Shaping a nanobody against a Bifidobacterium acetyltransferase

A binder that meets a protein where a β-strand runs beside a helix faces two chemical demands. The strand's edge offers backbone hydrogen bonds, which form only at the right spacing and angle. The helix offers a mixture of nonpolar and charged side chains, which must be covered without leaving polar groups unpartnered. The target here, a GCN5-related N-acetyltransferase from Bifidobacterium, presents such a site, and the binder is a 126-residue nanobody.

Target sequence, possibly one domain of the protein: MAVHLLAFDGNRAVATCRFYADPDHSDQPGRYVIARLAVLPDAQGRGIGSQLLADAERRIAHSGGTIAAVHSENDHYKFYERRGYQLTDELYDDGRHGWLIKALI

Starting nanobody: QVQLVESGGGLVQAGGSLRLSCAVSGRTFSDLGFGWFRQAPGKEREFVAGIDWTGFIRYVADSAKGRFTISRDNAKNSVYLQMDSLKPEDTALYYCAAARRGSYYALYRAADYDYWGQGTQVTVSS

Predicted structure:
Amino acid sequence: MAVHLLAFDGNRAVATCRFYADPDHSDQPGRYVIARLAVLPDAQGRGIGSQLLADAERRIAHSGGTIAAVHSENDHYKFYERRGYQLTDELYDDGRHGWLIKALI
Amino acid sequence: QVQLVESGGGLVQAGGSLRLSCAVSGRTFSDLGFGWFRQAPGKEREFVAGIDWTGFIRYVADSAKGRFTISRDNAKNSVYLQMDSLKPEDTALYYCAAARRGSYYALYRAADYDYWGQGTQVTVSS
């Protein structure tokens, strides 16, 4: 089951993501994916994306999750690395995108 | 203690809309996060939508994404579920639930909610 998160500015949804238990890494039972993090262009630069990511992480941890995973394009690796994610060796398309993970506690 | 009273259910044709309301009393409304759950006969209770105590973060199940919107009105101590593009599969008893601020829960699991209403029936005919 996926849970969709929405961040609102007043009555307007300005950012979204979703999270779900990772079906492709069942040997890591506490692993969740956070996917499709997006912030509307006119709402970018206000920290909303990082707030939504942190909220997803807290909710995953509260549900007993221990690892958050994101699949990211390489021009966004720094965004996730600054927020405690580590790039894994699961890389694709000559490293143009890949999986990053963060231990949750 | 917190009391939750749902209303606004009823019979509606597929493709139609309903707005459910949840009147909240007994504790400061702004200290609570809220969720809507539903249960069809013979099925487990399932998450529909949730909203944190500020309204900044809202949560929607896959089955409701793009069709259902949760909201809160602090002035009226009320929580709403706007349901659009209704399908027969949406037929269920709909519950409003609340959780305390500071007991920061996932808001998508029934076990994370401390207070529950008695439910309002939604029936969608084809």

Residues are numbered sequentially along each chain, not by an antibody convention. All structures and binding outcomes here are computed predictions, and none has been measured in an experiment.

In the starting model, the nanobody's CDR2 loop and adjoining framework lie along the target strand from His4 to Phe8, while CDR3 meets the helix bearing the target's Arg59, His62 and Ser63. Each step makes one mutation in the baseline, the best design so far.

Step 1. Arg58 to Ala, in CDR2. The arginine packs against the target's Phe8, and its backbone hydrogen-bonds to that of the target's Leu6. The mutation is expected to reduce affinity, and the baseline stands. The variant cannot be placed on the target with confidence. Alanine can still make backbone bonds, so the loss probably lies in the side chain, as a methyl group cannot cover a ring the way arginine does.

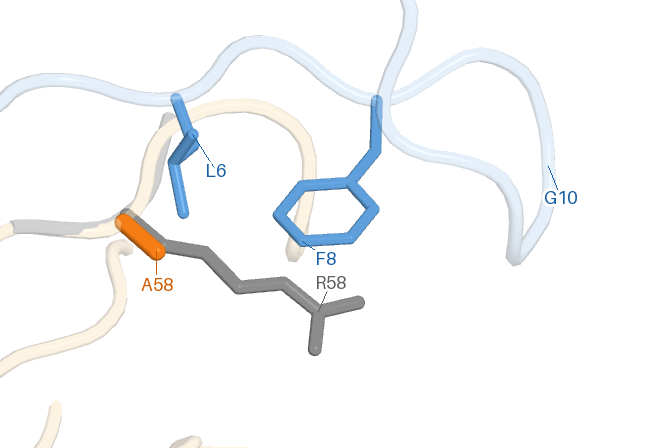
Arg58 to Ala near the target's Leu6, Phe8 and Gly10, with the old side chain gray, the new one orange and target residues blue. Throughout, dashed lines are the polar contacts of just the one model drawn; a bond that most other predictions lack is treated as absent in the text.

Step 2. Tyr108 to Arg, in CDR3. The tyrosine rests on the target's Val3 and Phe19 and hydrogen-bonds to its Ser63. A large drop in affinity is expected, so tyrosine stays. No reliable binding arrangement emerges. A flexible, charged side chain is probably a poor substitute for a ring on this nonpolar patch.

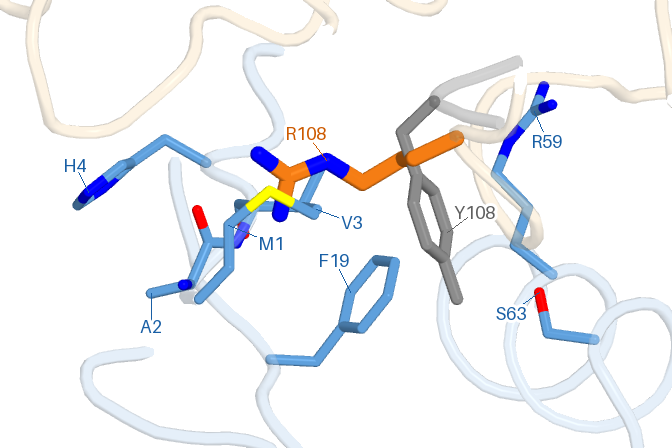
Tyr108 to Arg, laid onto the baseline's pose, with target residues including Val3, Phe19 and Ser63.

Step 3. Arg58 to Tyr. This again replaces the CDR2 side chain that lies against the target's Phe8. Affinity is expected to fall sharply, and the mutation is dropped. The variant's position is uncertain. Bulk alone evidently does not replace arginine, whose flexibility or charge may matter.

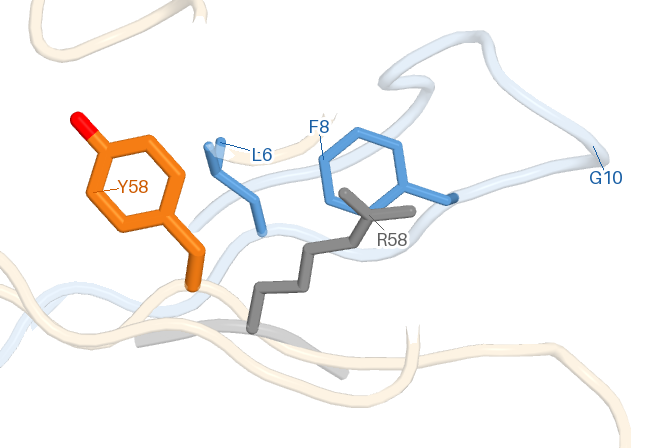
Arg58 to Tyr beside the target's Leu6, Phe8 and Gly10.

Step 4. Phe56 to Met, in CDR2. The ring packs on the target's Ala7, Phe8 and Gln51, while the backbone pairs with that of Phe8. Methionine is expected to reduce affinity greatly and is not kept. The model finds no dependable placement. Both residues are hydrophobic, which suggests that the flat, rigid shape of phenylalanine counts here.

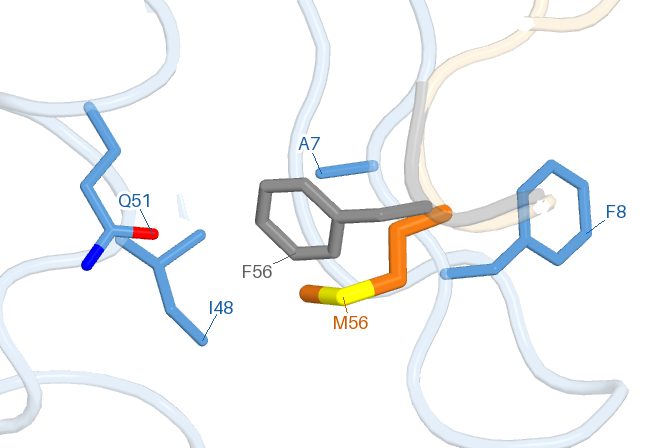
Phe56 to Met among the target's Ala7, Phe8, Ile48 and Gln51.

Step 5. Tyr105 to Asn, in CDR3. The tyrosine packs on the target's His62 and hydrogen-bonds through its backbone to the target's Arg59. This mutation is expected to enhance affinity and joins the baseline. Asparagine keeps the backbone bond but gives up the packing in this model, while the nanobody's framework Asp62 gains contact with the target's Ala2. A smaller residue may let the nanobody settle more comfortably, though the contacts do not establish this.

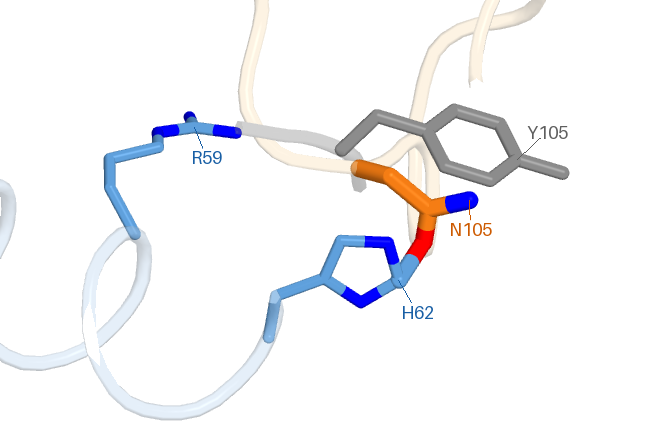
Tyr105 to Asn next to the target's Arg59 and His62.

Step 6. Arg58 to Leu. In the updated baseline, the arginine still pairs with the target's Leu6 and covers its Phe8. Lower affinity is expected, and arginine is retained. Again the docking is uncertain. Small, aromatic and aliphatic replacements all fare worse, so the position probably favors arginine's long reach, its charged tip, or both.

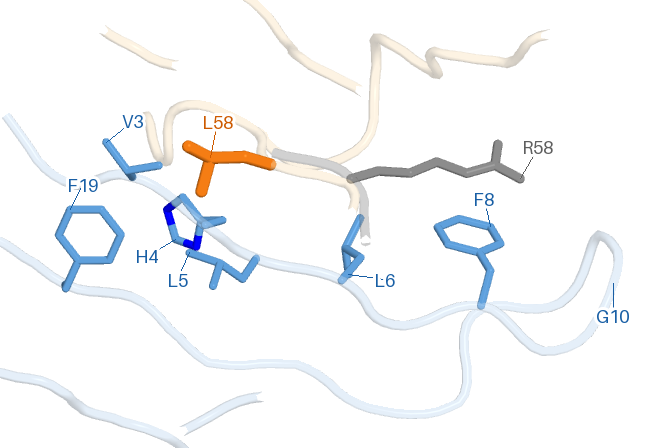
Arg58 to Leu, laid onto the baseline's pose, with target residues including Leu6, Phe8 and Gly10.

Step 7. Tyr104 to Val, in CDR3. In the current baseline, this tyrosine has no consistent contact with the target. Expected affinity is essentially unchanged, and the baseline keeps tyrosine. Valine grazes the target's Arg59, and the contact between the nanobody's Asp62 and the target's Ala2 disappears. The side chain at this position seems to contribute little.

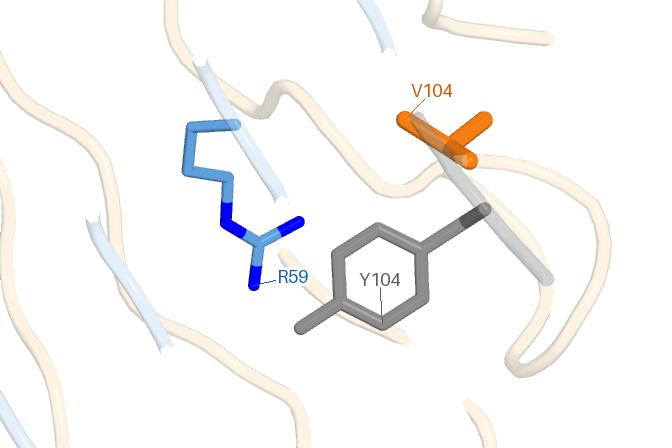
Tyr104 to Val near the target's Arg59.

Step 8. Asp112 to Asn, in CDR3. The aspartate only brushes the target's His62. The mutation is expected to reduce affinity severely and is discarded. The variant has no well-defined binding position, a result that so light a contact does not explain. Since asparagine keeps the size but removes the charge, the carboxylate may help hold CDR3 in shape.

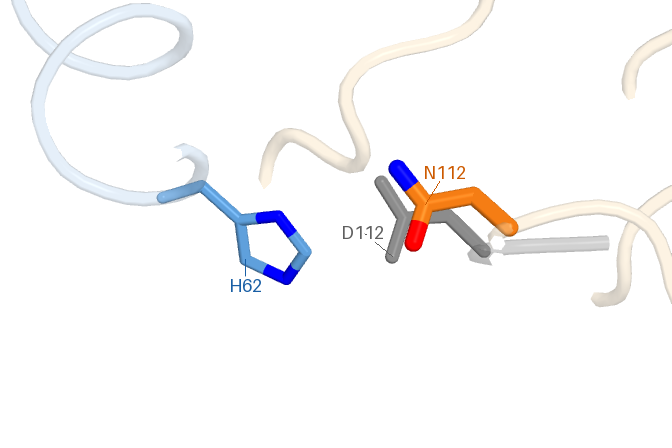
Asp112 to Asn near the target's His62.

Step 9. Gly55 to Arg, in CDR2. The glycine makes glancing contact with the target's Phe8. Affinity is expected to decline, so glycine remains. The variant's placement is unreliable. Glycine permits backbone angles that other residues resist, and the turn leading into the nanobody's Phe56 may need them.

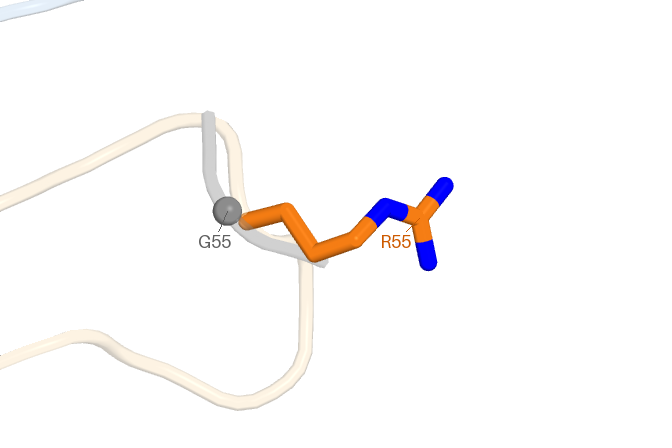
Gly55 to Arg, with no target residue close enough to be drawn.

Step 10. Ala106 to Ser, in CDR3. The alanine packs against the target's His62. No appreciable change in affinity is expected, and alanine stays. Serine lightly touches the target's Arg59, His62 and Ser63. Its hydroxyl gains no hydrogen bond to the target, so the two small residues appear roughly equivalent.

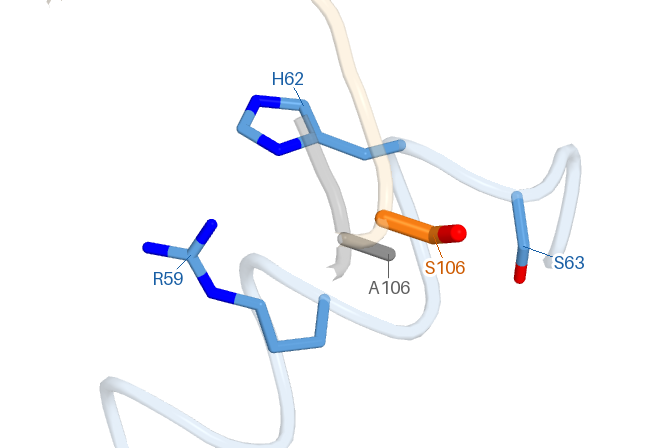
Ala106 to Ser beside the target's Arg59, His62 and Ser63.

Step 11. Ile57 to Pro, in CDR2. The isoleucine bridges strand and helix, touching the target's Ala7 and Asp55. Proline is expected to reduce affinity markedly, and the baseline is unchanged. No trustworthy complex is predicted. Proline lacks an amide hydrogen and restricts the backbone, so it probably distorts the segment in which both neighbors pair with the target strand.

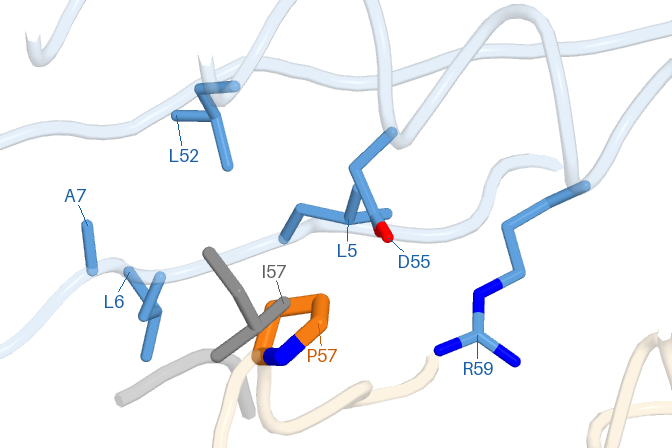
Ile57 to Pro among the target's Leu5, Leu6, Ala7, Leu52, Asp55 and Arg59.

Step 12. Leu107 to Ile, in CDR3. In the baseline, the leucine makes only faint contact with the target's Arg59. The mutation is expected to enhance affinity greatly and is carried forward. Isoleucine packs against that arginine, and the backbone of the nanobody's Tyr104 gains a hydrogen bond to it. The nanobody's Ile57 now reaches the target's Leu5, while its Tyr59 trades packing on the target's Val3 and Arg59 for packing on Asp55. Leucine and isoleucine are isomers, so shape is the likely cause: branching at the β-carbon puts bulk nearer the backbone and may steady the loop against the helix.

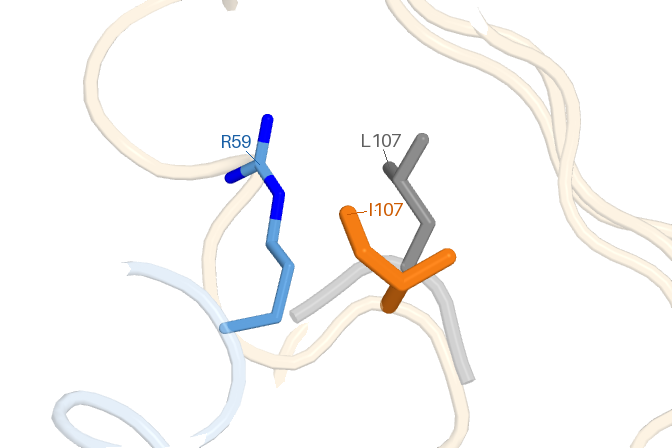
Leu107 to Ile against the target's Arg59.

Step 13. Arg109 to Tyr, in CDR3. The arginine hydrogen-bonds to the backbone of the target's His62. A steep loss of affinity is expected, and arginine is kept. Tyrosine packs on the target's Ser63 instead. The nanobody's Asp112 gains a hydrogen bond to the target's His62 and its Tyr59 regains packing on the target's Arg59, but its Ile57 loses the target's Leu5. The added contacts apparently do not compensate, perhaps because a positive side chain suits the exposed carbonyls at a helix's C-terminal end.

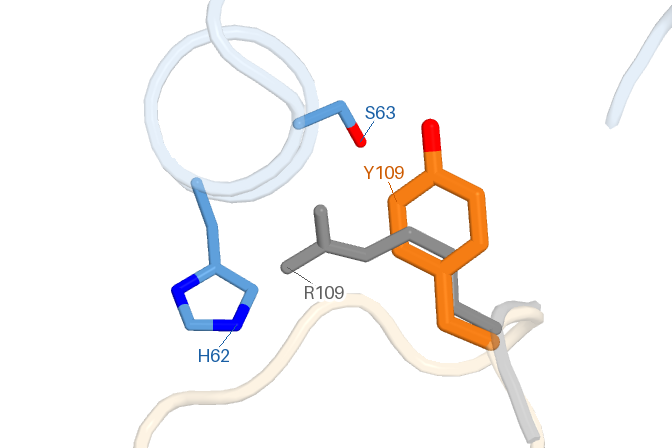
Arg109 to Tyr near the target's His62 and Ser63.

Step 14. Ile107 to Val. The CDR3 isoleucine packs on the target's Arg59. Valine is expected to enhance affinity, and the variant becomes the baseline. The packing survives, and the nanobody's Tyr59 recovers its contact with the target's Val3. Valine keeps the β-branch with one carbon fewer, suggesting that compact branching matters more here than hydrophobic bulk.

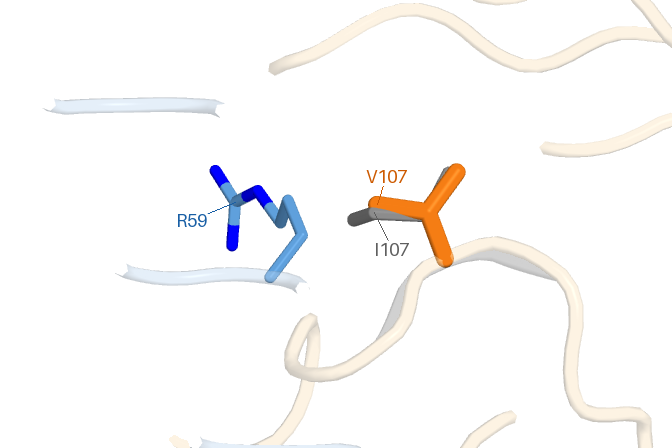
Ile107 to Val against the target's Arg59.

Step 15. Asp31 to Asn, in CDR1. The aspartate has no lasting contact with the target. Affinity is expected to stay about the same, so the mutation is not adopted. Asparagine makes no persistent contact either, and the charge probably matters little away from the interface.

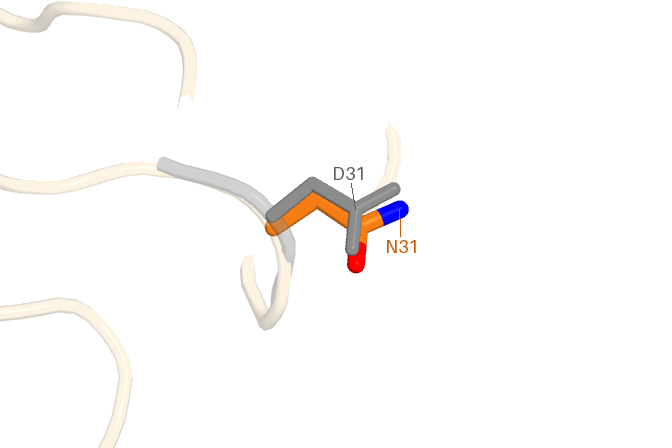
Asp31 to Asn, with no target residue near enough to appear.

Step 16. Tyr108 to Arg, now with Asn105 and Val107 nearby in CDR3. The tyrosine packs on the target's Val3, Phe19 and Ser63 and hydrogen-bonds to that serine. The mutation is expected to reduce affinity drastically, and tyrosine stays. As in step 2, the variant cannot be positioned confidently. The same result in two backgrounds supports the inference that this patch suits a ring better than a charge.

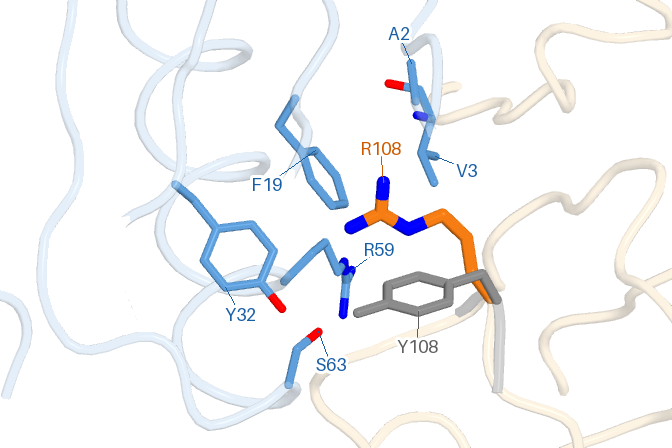
Tyr108 to Arg, laid onto the baseline's pose, with target residues including Val3, Phe19, Tyr32 and Ser63.

The best design is that of step 14, which differs from the start by Tyr105 to Asn and Leu107 to Val. Its interface is modelled with confidence, and its affinity is expected to be far higher than the starting nanobody's.

Final nanobody: QVQLVESGGGLVQAGGSLRLSCAVSGRTFSDLGFGWFRQAPGKEREFVAGIDWTGFIRYVADSAKGRFTISRDNAKNSVYLQMDSLKPEDTALYYCAAARRGSYNAVYRAADYDYWGQGTQVTVSS

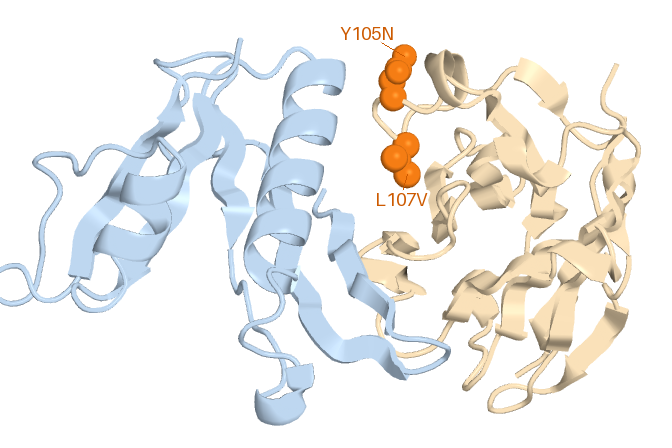
The final complex, with the target pale blue, the nanobody pale orange and the side chains that differ from the start shown as orange spheres.

Along the target's strand, the predictions favor an undistorted run of backbone hydrogen bonds, with the nanobody's Phe56, Arg58, Val60 and Asp62 pairing with the target's Phe8, Leu6, His4 and Ala2, respectively. They favor a ring at nanobody position 56, arginine at 58 and glycine at 55, with Ile57 and Tyr59 spanning the gap between the target's strand and helix.

Along the helix, they favor compact residues in CDR3: asparagine at 105, alanine or serine at 106, and a β-branched residue, preferably valine, at 107. In the final model, this stretch packs on the target's Arg59, His62 and Ser63, and the backbone at 104 and 105 hydrogen-bonds to Arg59. The nanobody's Tyr108 covers the target's Val3 and Phe19, and its Arg109 bonds to the backbone of the target's His62. Nanobody positions 31 and 104 tolerate the substitutions tried. The predictions argue against proline in the pairing segment, a charge in place of Tyr108, a ring in place of Arg109, and neutralizing Asp112, however little it touches the target.